Student: The target is a chorismate binding enzyme from Prevotella, possibly one domain of it.

Target sequence: MCRFIETIRVERGVVSNAAYHLRRMNATRKHFWGDARELRMEDFATAIDPRMDCAKLRFEYDGTDIYNLSCTPYSRRTVRSLRLVTDNGIDYSYKSADRSALDRLKAMRDGSDEVIIVRNGLLTDTSYTNIALFDGCEWLTPKSPLLAGTQRASLIDRQRLREVDIRSDDLWSFDYIALFNAMMNLGEMILPVRTSVKRK

Starting nanobody, numbered sequentially along the chain: EVQLVESGGGLVQPGGSLRLSCAASGRTFGISSMGWFRQAPGQEREFVALINLYTGSTDYSDSAKGRFTISRDNAKNTVYLQMNSLKPEDTGVYFCAALGSDEDDDTYWGQGTQVTVSS

Here is the predicted structure of the unmutated complex.
């Protein structure tokens, strides 16, 4: 009984990264339910309210249908502090509606606002965003994230991010960390690494 | 908006058992998972057990596997942790946590209940 999530940024009716969202959800459906029809924009566009300045369009889906479709005003959380947590066995390569593995790690934030998840010594994601590290010249993103985010894919195609393995031990050699996902563009949430990421 | 109240802590001898309870009240509709974390003095808070309220699936830390059982009473919005074969290393404050279904939701915590395992 697997269900998956799409979360889509909509600004006054304009859908961000629509092609990337459609590609990901249909690739997921093909992988798990090879005979499922392709979903199209019109399958969820009726929920869009063009009067909202920034809205979160969110739904679950399986091989049959769309569920819990909503479009609500978006207000992002404040994140000022991060903590490293390790889970070498974590698998979230598809955006599952069962978020318990991520939620368990988020709950281990121990006074910090969010976690950076380390897998086999490498940085991956936070509990709800991809990440990028600024080396003084460019933004680097983990080559093997937990989830291949739609904005991440778009930014890589536009050559705004370079994919590299980033060791957790090397984290403090970077000036800044950016948190981003479908709802938060690269640059909207940037934290200085040295003061924002708790040392062990 | 969500309030969590733990109970059932106390002093117990090694090898003994305790059953913790966590009652959730307030706006509980959006909670997808509930679980238990613990913190010993001078230590970081650590994961103990989690139950997914949609699927009923459970997850346990290595130290809890085989000794602890998490369960839920849906009618009472209450989660239980049955702790058997307790060891001195299990001593700490046990916190109930409630996790929202949306990736943008925050985590809700109880005040904690003390568990002391001492001969």
């Amino acid at each position: 009984m697997c269900r998956f999530i799409e979360t889509i940024r909509v600004e006054r009716g304009v859908v961000s990264n629509a092609a990337y969202h459609l590609r990901r959800m249909n690739a997921t459906r093909k992988h798990f339910w090879g005979d499922a029809r392709e979903l199209r924009m019109e399958d969820f566009a009726t929920a869009i309210d063009p009067r909202m300045d920034c809205a979160k369009l969110r739904f679950e889906y399986d091989g049959t249908d769309i569920y819990n479709l909503s479009c609500t005003p978006y207000s992002r959380r404040t994140v000022r502090s991060l903590r490293l947590v390790t889970d070498n066995g974590i698998d979230y390569s598809y955006k599952s509606a069962d978020r318990s593995a991520l939620d368990r790690l988020k709950a281990m934030r121990d006074g910090s606002d969010e976690v950076i998840i380390v897998r086999n010594g490498l940085l991956t994601d936070t509990s709800y965003t991809n990440i990028a590290l600024f080396d003084g010249c460019e933004w680097l993103t983990p080559k093997s994230p937990l989830l291949a985010g739609t904005q991440r894919a778009s930014l890589i195609d536009r050559q705004r991010l370079r994919e590299v393995d980033i060791r957790s031990d090397d984290l403090w050699s970077f000036d800044y960390i950016a948190l981003f996902n479908a709802m938060m563009n690269l640059g909207e949430m940037i934290l200085p690494v040295r003061t924002s990421v708790k040392r062990k | 908006e969500v309030q969590l109240v733990e109970s059932g802590g106390g002093l117990v001898q090694p090898g003994g058992s305790l059953r913790l309870s966590c009652a959730a009240s307030g706006r509980t509709f959006g909670i997808s998972s509930m679980g238990w974390f613990r913190q010993a003095p001078g230590q970081e808070r650590e994961f103990v057990a989690l139950i997914n309220l949609y699927t009923g699936s459970t997850d346990y830390s290595d130290s809890a596997k085989g000794r602890f059982t998490i369960s839920r009473d849906n009618a009472k919005n209450t989660v239980y942790l049955q702790m058997n074969s307790l060891k001195p290393e299990d001593t700490g404050v046990y916190f109930c946590a409630a996790l929202g279904s949306d990736e943008d939701d925050d985590t809700y915590w109880g005040q904690g209940t003390q568990v002391t395992v001492s001969s």

Tutor: All structures and binding outcomes here come from computation, and none has been measured.

Student: What do p.Asn52Gly, p.Ser101Phe and p.Asp102Met do to the binder?

Tutor: They are predicted to weaken binding greatly, and no reliable pose emerges. In the starting CDR3, Asp102 forms salt bridges with target Lys56 and Arg58, and the Ser101 backbone hydrogen-bonds to that arginine. Methionine cannot pair with those charges, which may matter more than losing Asn52, a CDR2 residue that only grazes target Asp98.

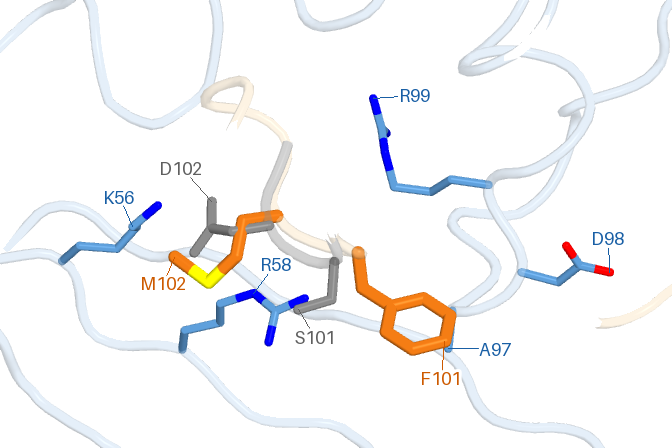
The sites of p.Asp102Met and p.Ser101Phe near target Lys56, Arg58 and Arg99, with old side chains gray, new ones orange and target residues blue. Throughout, dashed lines are the polar contacts of just the one model drawn; the text counts only contacts that most of the models share.

Student: How about p.Ser33Met, p.Asp59Asn, p.Leu99Phe and p.Asp102Gly?

Tutor: This variant is far inferior by the score and cannot be placed with confidence. It removes two acids that meet positive charges: Asp102 again, and CDR2's Asp59, which pairs with target Arg104. That is a plausible cost, though the larger side chains at binder positions 33 and 99 could contribute.

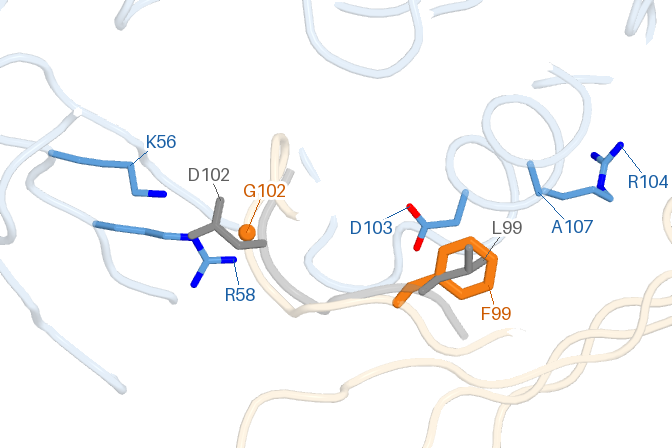
p.Leu99Phe and p.Asp102Gly, with target Lys56, Arg58 and Asp103.

Student: And p.Leu50Tyr, p.Leu99Asp, p.Asp105Asn and p.Asp106Glu?

Tutor: They are predicted to be damaging, with the pose uncertain. Binder Leu50 rests against target Ser100, and Leu99 against target Asp103, where a new aspartate might be repelled. The binder's Asp105 backbone bond to target Lys106 and its Asp106 salt bridge to Arg109 could also be disturbed.

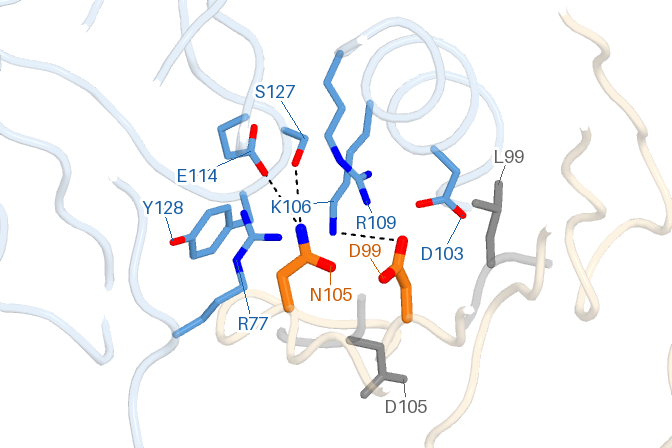
p.Asp105Asn and p.Leu99Asp, with target Asp103, Lys106 and Arg109.

Student: What happens with p.Leu99Arg and p.Asp104Glu?

Tutor: The pair is inferior by the score and gives no dependable pose. Arginine might seem suited to target Asp103, and glutamate keeps the charge that binder Asp104 offers target Lys56. Both side chains are longer, however, and matching charges may not be enough.

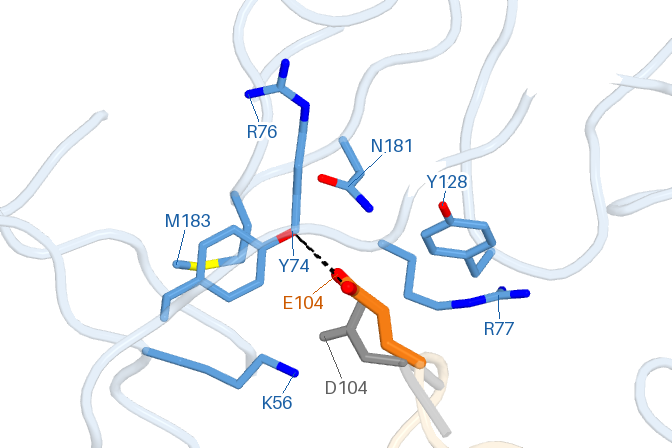
p.Asp104Glu, with target Lys56, Tyr74 and Arg77.

Student: Suppose we take p.Leu50Ser, p.Leu99Tyr, p.Gly100Tyr and p.Asp104Val.

Tutor: Predicted binding weakens sharply, and the placement is unresolved. The binder loses both leucines and an acid that pairs with target Lys56. Two tyrosines also arrive where Leu99 and Gly100 lay near target Asp103, possibly crowding that helix.

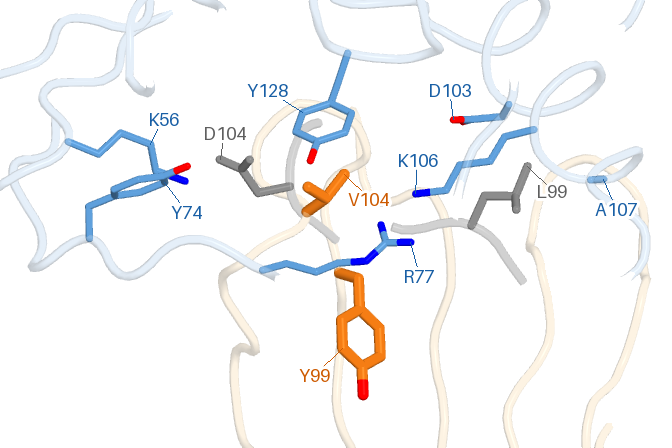
p.Asp104Val and p.Leu99Tyr, with target Lys56, Asp103 and Lys106.

Student: What of p.Gly30Ser, p.Tyr54Lys, p.Glu103Asp and p.Asp104Tyr?

Tutor: The set is predicted to be damaging and lacks a trustworthy pose. Binder positions 30 and 54 have no lasting contacts, so suspicion falls on CDR3. There, Glu103 bonds to target Thr7 and Arg58 and lies against Arg99 and Tyr128. Shortening it while making its neighbor aromatic may upset the loop's fit.

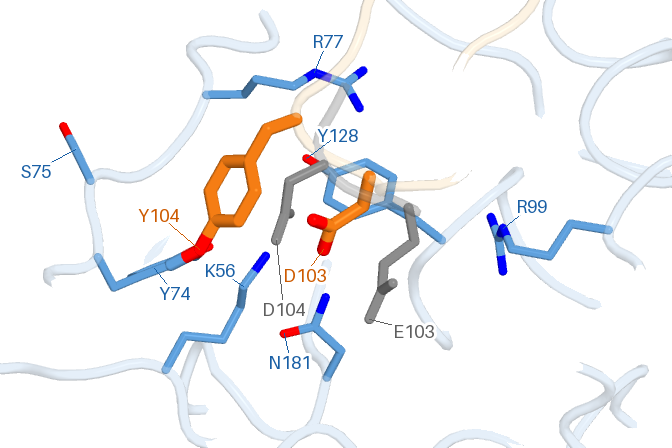
p.Glu103Asp and p.Asp104Tyr, with target Lys56, Arg99 and Tyr128.

Student: How do p.Asn52His and p.Asp104Gly fare?

Tutor: They are predicted to strengthen binding greatly, and this becomes the running best. His52 packs against target Asp98, which asparagine only brushed. Gly104 gives up the salt bridge to target Lys56 and just reaches Arg77.

Elsewhere, binder Phe37 and Leu99 gain packing on target Arg104, and Ser57 hydrogen-bonds to Asp98. Binder Glu44 no longer sits close to the like-charged target Asp110, though the Ser101 bond to target Arg58 and the Asp102 bridge to Lys56 go. Glycine may let CDR3 settle differently, but neither mutation is tested alone.

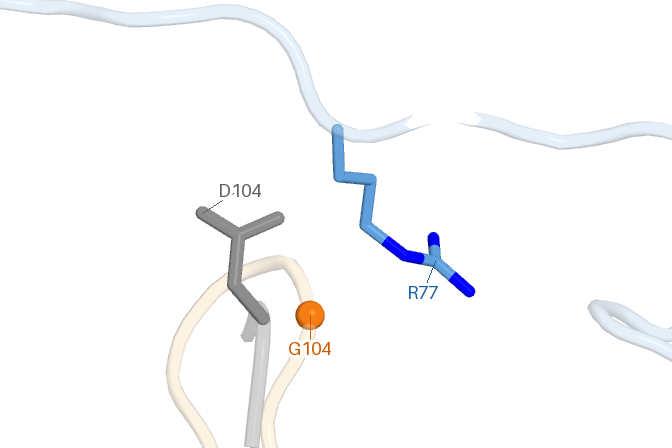
p.Asp104Gly near target Arg77, with the old binder laid onto the new pose.

Student: On that background, what about p.Ser32Arg, p.Asp105Trp and p.Asp106Phe?

Tutor: By the score this is far inferior, with no convincing pose. Binder Ser32 only skims target Asp103, the Asp105 backbone bonds to Lys106, and Asp106 lies at the edge of Arg109. Swapping two acids for bulky rings probably suits this basic surface poorly.

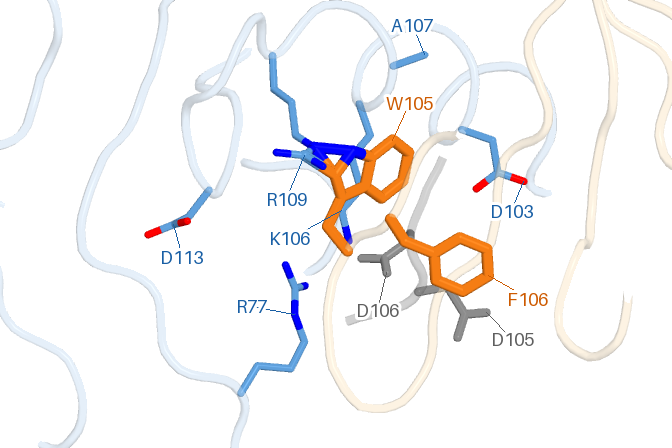
p.Asp105Trp and p.Asp106Phe, with target Arg77, Lys106 and Arg109.

Student: And p.Ser101Pro with p.Thr107Val?

Tutor: They are predicted to be severely damaging, leaving the pose in doubt. Binder Ser101 now hydrogen-bonds to target Asp103 and, through its backbone, to Arg99. Proline has neither a hydroxyl nor a backbone NH, so it seems a likelier cause than valine, which resembles the Thr107 lying against target Ala107.

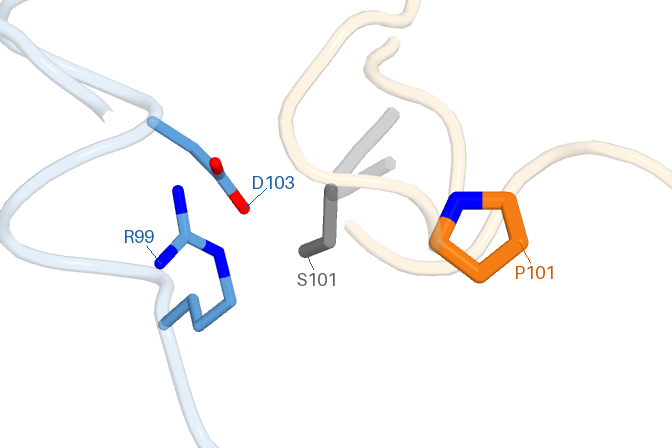
p.Ser101Pro near target Arg99 and Asp103, with the variant laid onto the earlier design's pose.

Student: What comes of p.Ser33Asp, p.Leu50Phe and p.Leu99Ile?

Tutor: They are predicted to weaken binding substantially, and no firm pose results. Binder Leu50 fits against target Ser100 and Arg104, and Leu99 against Asp103, Arg104 and Ala107. The replacements stay hydrophobic, so shape may matter, or the new CDR1 acid may be unwelcome near target Asp98 and Asp103.

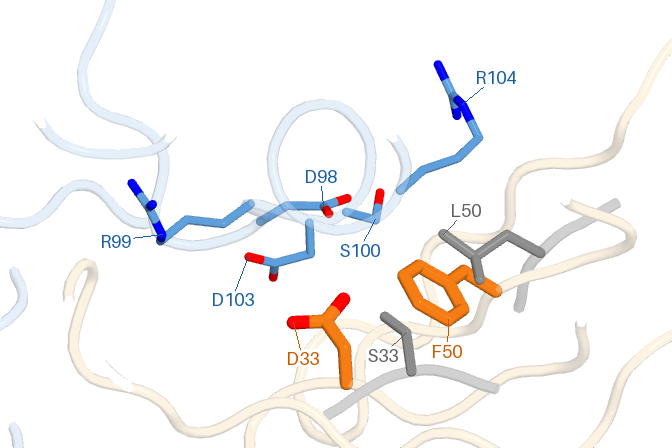
p.Leu50Phe and p.Ser33Asp, with target Asp98, Ser100 and Arg104.

Student: Consider p.Ser101Tyr, p.Glu103Pro and p.Gly104Phe.

Tutor: That variant is much inferior by the score, without a credible placement. It removes the binder's Ser101 hydroxyl, the Glu103 hydrogen bond to target Tyr74, and the flexibility of Gly104. Two aromatic rings and a proline may be more than this loop accommodates.

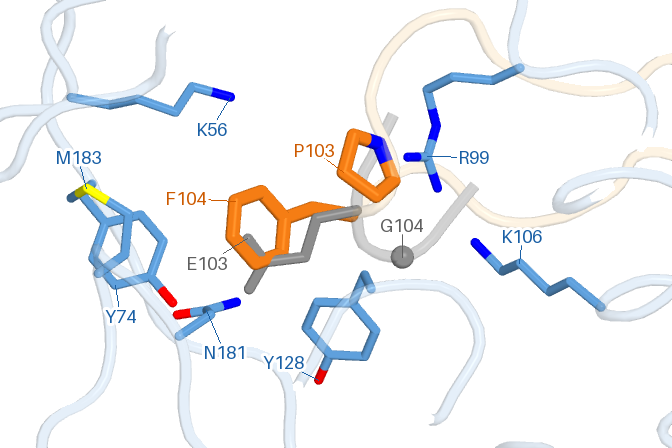
p.Glu103Pro and p.Gly104Phe, with target Lys56, Tyr74 and Tyr128.

Student: What about p.Ser32Glu, p.Ser57Gln, p.Glu103Phe and p.Asp105Asn?

Tutor: The prediction is of heavy damage, and the pose is unsettled. Binder Ser57 and Glu103 are the hydrogen-bond partners of target Asp98 and Tyr74. Besides replacing them, the variant neutralizes Asp105 near target Lys106 and adds an acid near target Asp103. Any of these could contribute.

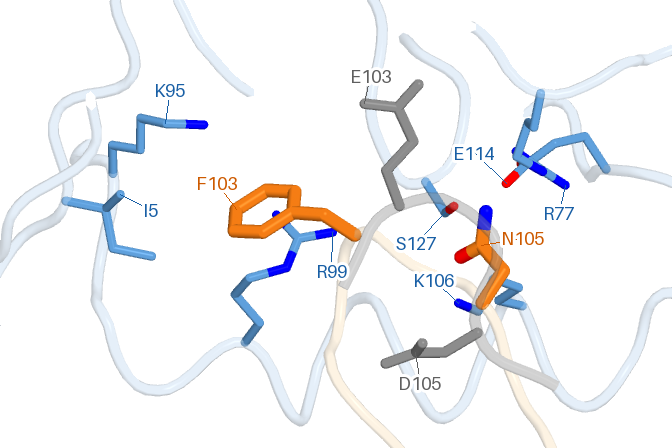
p.Glu103Phe and p.Asp105Asn near target Arg77, Arg99 and Lys106, with the variant laid onto the earlier design's pose.

Student: How does the binder take p.Ser33Thr, p.Leu50Tyr, p.Leu99Pro and p.Asp102Glu?

Tutor: It is far inferior by the score, and its pose shifts. Thr33 still only brushes target Ser100, Tyr50 adds packing on target Asp103, and Glu102 gains a salt bridge to Lys56. But Pro99 loses leucine's contacts with target Arg104 and Ala107, while binder Phe37 leaves Met108 and Ser57 leaves Asp98. New salt bridges, including binder Glu103's to target Arg58 and Lys95, apparently do not compensate.

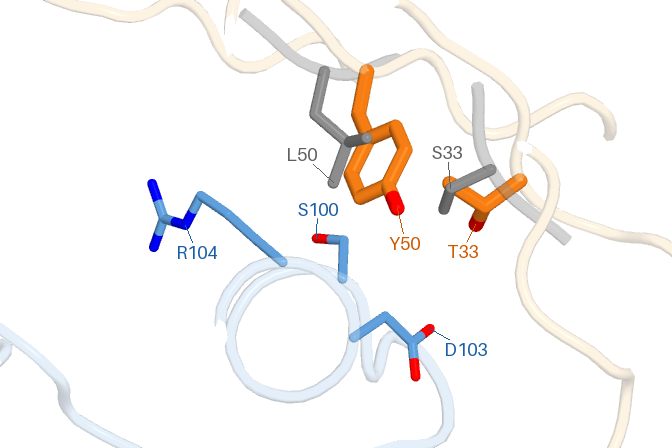
p.Leu50Tyr and p.Ser33Thr, with target Ser100, Asp103 and Arg104.

Student: And p.Tyr54Lys, p.Asp102Glu, p.Glu103Pro and p.Thr107Asp?

Tutor: These are predicted to be advantageous, giving a new running best. Glu102 bridges to target Lys56 and Arg58, where aspartate only grazed Lys106, and binder Asp107 trades packing on target Ala107 for a salt bridge to Arg109. Pro103 keeps only the contact with target Tyr128, and Lys54 makes no steady contact. Binder Ser32 also gains a hydrogen bond to target Asp103. The added charge pairs plausibly drive the gain, although three of these mutations appeared in inferior variants, so context matters.

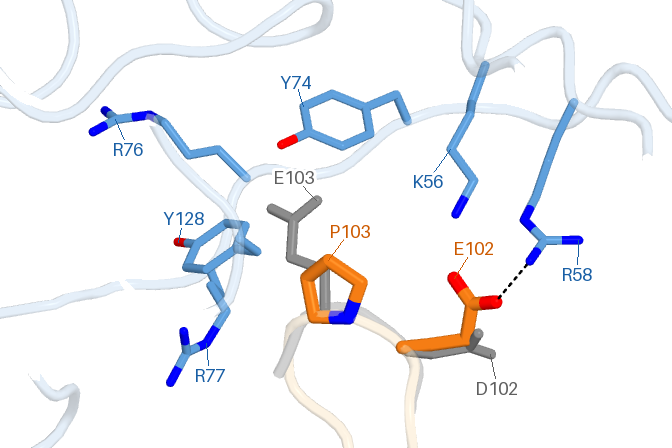
p.Glu103Pro and p.Asp102Glu, with target Lys56, Arg58 and Tyr128.

Student: What follows from p.Leu50Gln and p.Glu102Asp?

Tutor: They are predicted to weaken binding. Gln50 adds hydrogen bonds to target Arg104 and the Ser100 backbone, but Asp102 loses both salt bridges and merely skims Lys106. Glutamate's extra reach appears useful in this pose, though glutamine may carry its own cost.

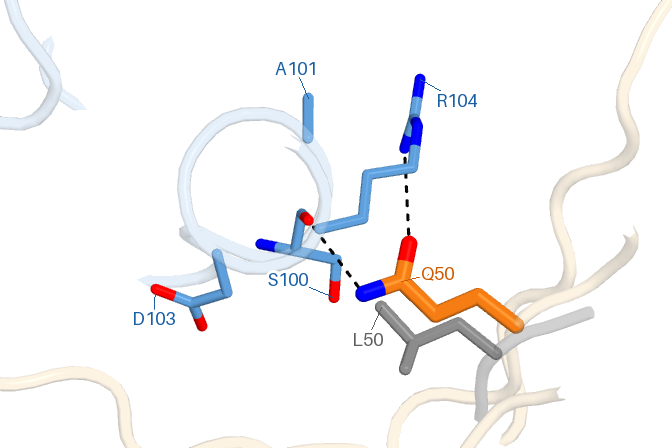
p.Leu50Gln, with target Ser100, Asp103 and Arg104.

Student: What about p.Ser33Ala, p.Leu50Val, p.Leu99Val and p.Pro103Gly?

Tutor: A large weakening is predicted, with no assured pose. Every side chain shrinks, which could thin the packing of the binder's leucines on the target helix from Ser100 to Ala107, and that of Pro103 on target Tyr128.

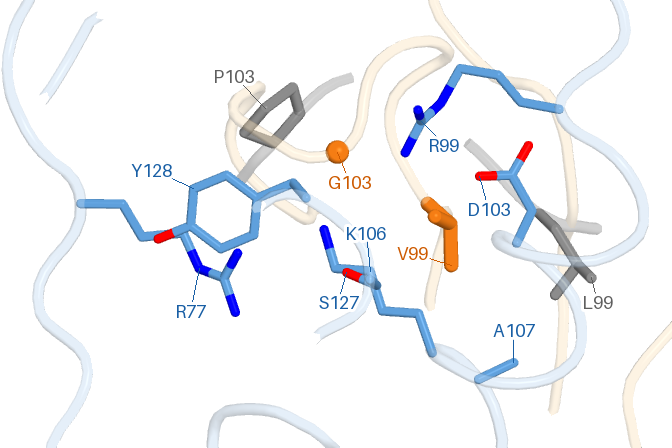
p.Pro103Gly and p.Leu99Val, with target Asp103, Ala107 and Tyr128.

Student: And p.Ser32Met, p.Thr58Leu and p.Pro103Asp?

Tutor: This variant is superior by the score and becomes the running best, in a shifted pose. Binder Asp103 keeps the packing on target Tyr128 and adds hydrogen bonds to Tyr74, Asn181 and, through its backbone, Lys56. Met32 loses serine's bond to target Asp103, and Leu58 has no persistent contact.

In the framework, Glu44 gains bonds to target Lys198 and the Gly111 backbone, despite nearing Asp110 again, while Phe37 and Phe47 leave target Arg104. The new aspartate's polar network is a likely contributor, although it was damaging in an earlier combination that included Tyr104 in the binder.

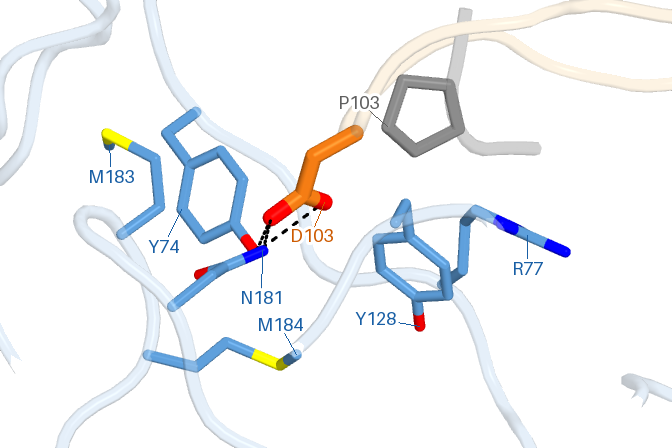
p.Pro103Asp, with target Tyr74, Tyr128 and Asn181.

Student: Which design is best overall?

Tutor: This last one, far superior to the start by the score and with a confidently predicted interface. It carries p.Ser32Met, p.Asn52His, p.Tyr54Lys, p.Thr58Leu, p.Asp102Glu, p.Glu103Asp, p.Asp104Gly and p.Thr107Asp.

Final sequence: EVQLVESGGGLVQPGGSLRLSCAASGRTFGIMSMGWFRQAPGQEREFVALIHLKTGSLDYSDSAKGRFTISRDNAKNTVYLQMNSLKPEDTGVYFCAALGSEDGDDDYWGQGTQVTVSS

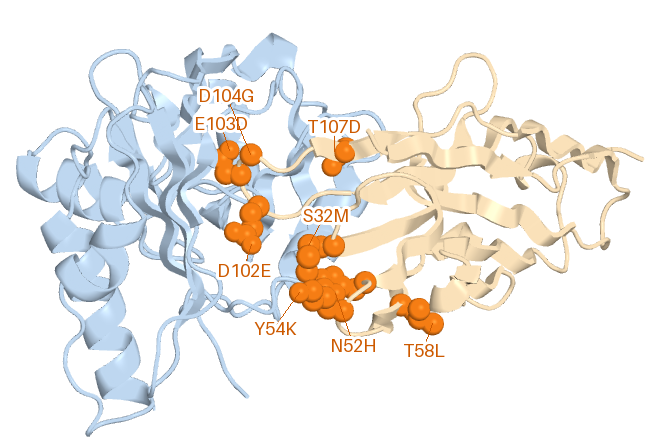
The final complex, with the target pale blue, the binder pale orange and side chains that differ from the start as orange spheres.

Student: So what does this target want from a binder?

Tutor: The predictions favor acids placed to reach its basic residues: binder Glu102 for target Arg58, Asp107 for Lys106 and Arg109, Asp59 for Arg104, and Glu44 for Arg83 and Lys198. They favor polar partners at binder His52 and Ser101 for target Asp103, and an aspartate at binder position 103 for target Tyr74 and Asn181, followed by a flexible Gly104. Binder Phe37, Phe47 and Leu50 provide hydrophobic cover around target Ala107.

They disfavor new aromatic bulk in CDR3, losing the Ser101 hydroxyl, and replacing Leu50 or Leu99, although Leu99 has no clear contact in the final pose. Since the mutations always come in groups, each preference remains an inference.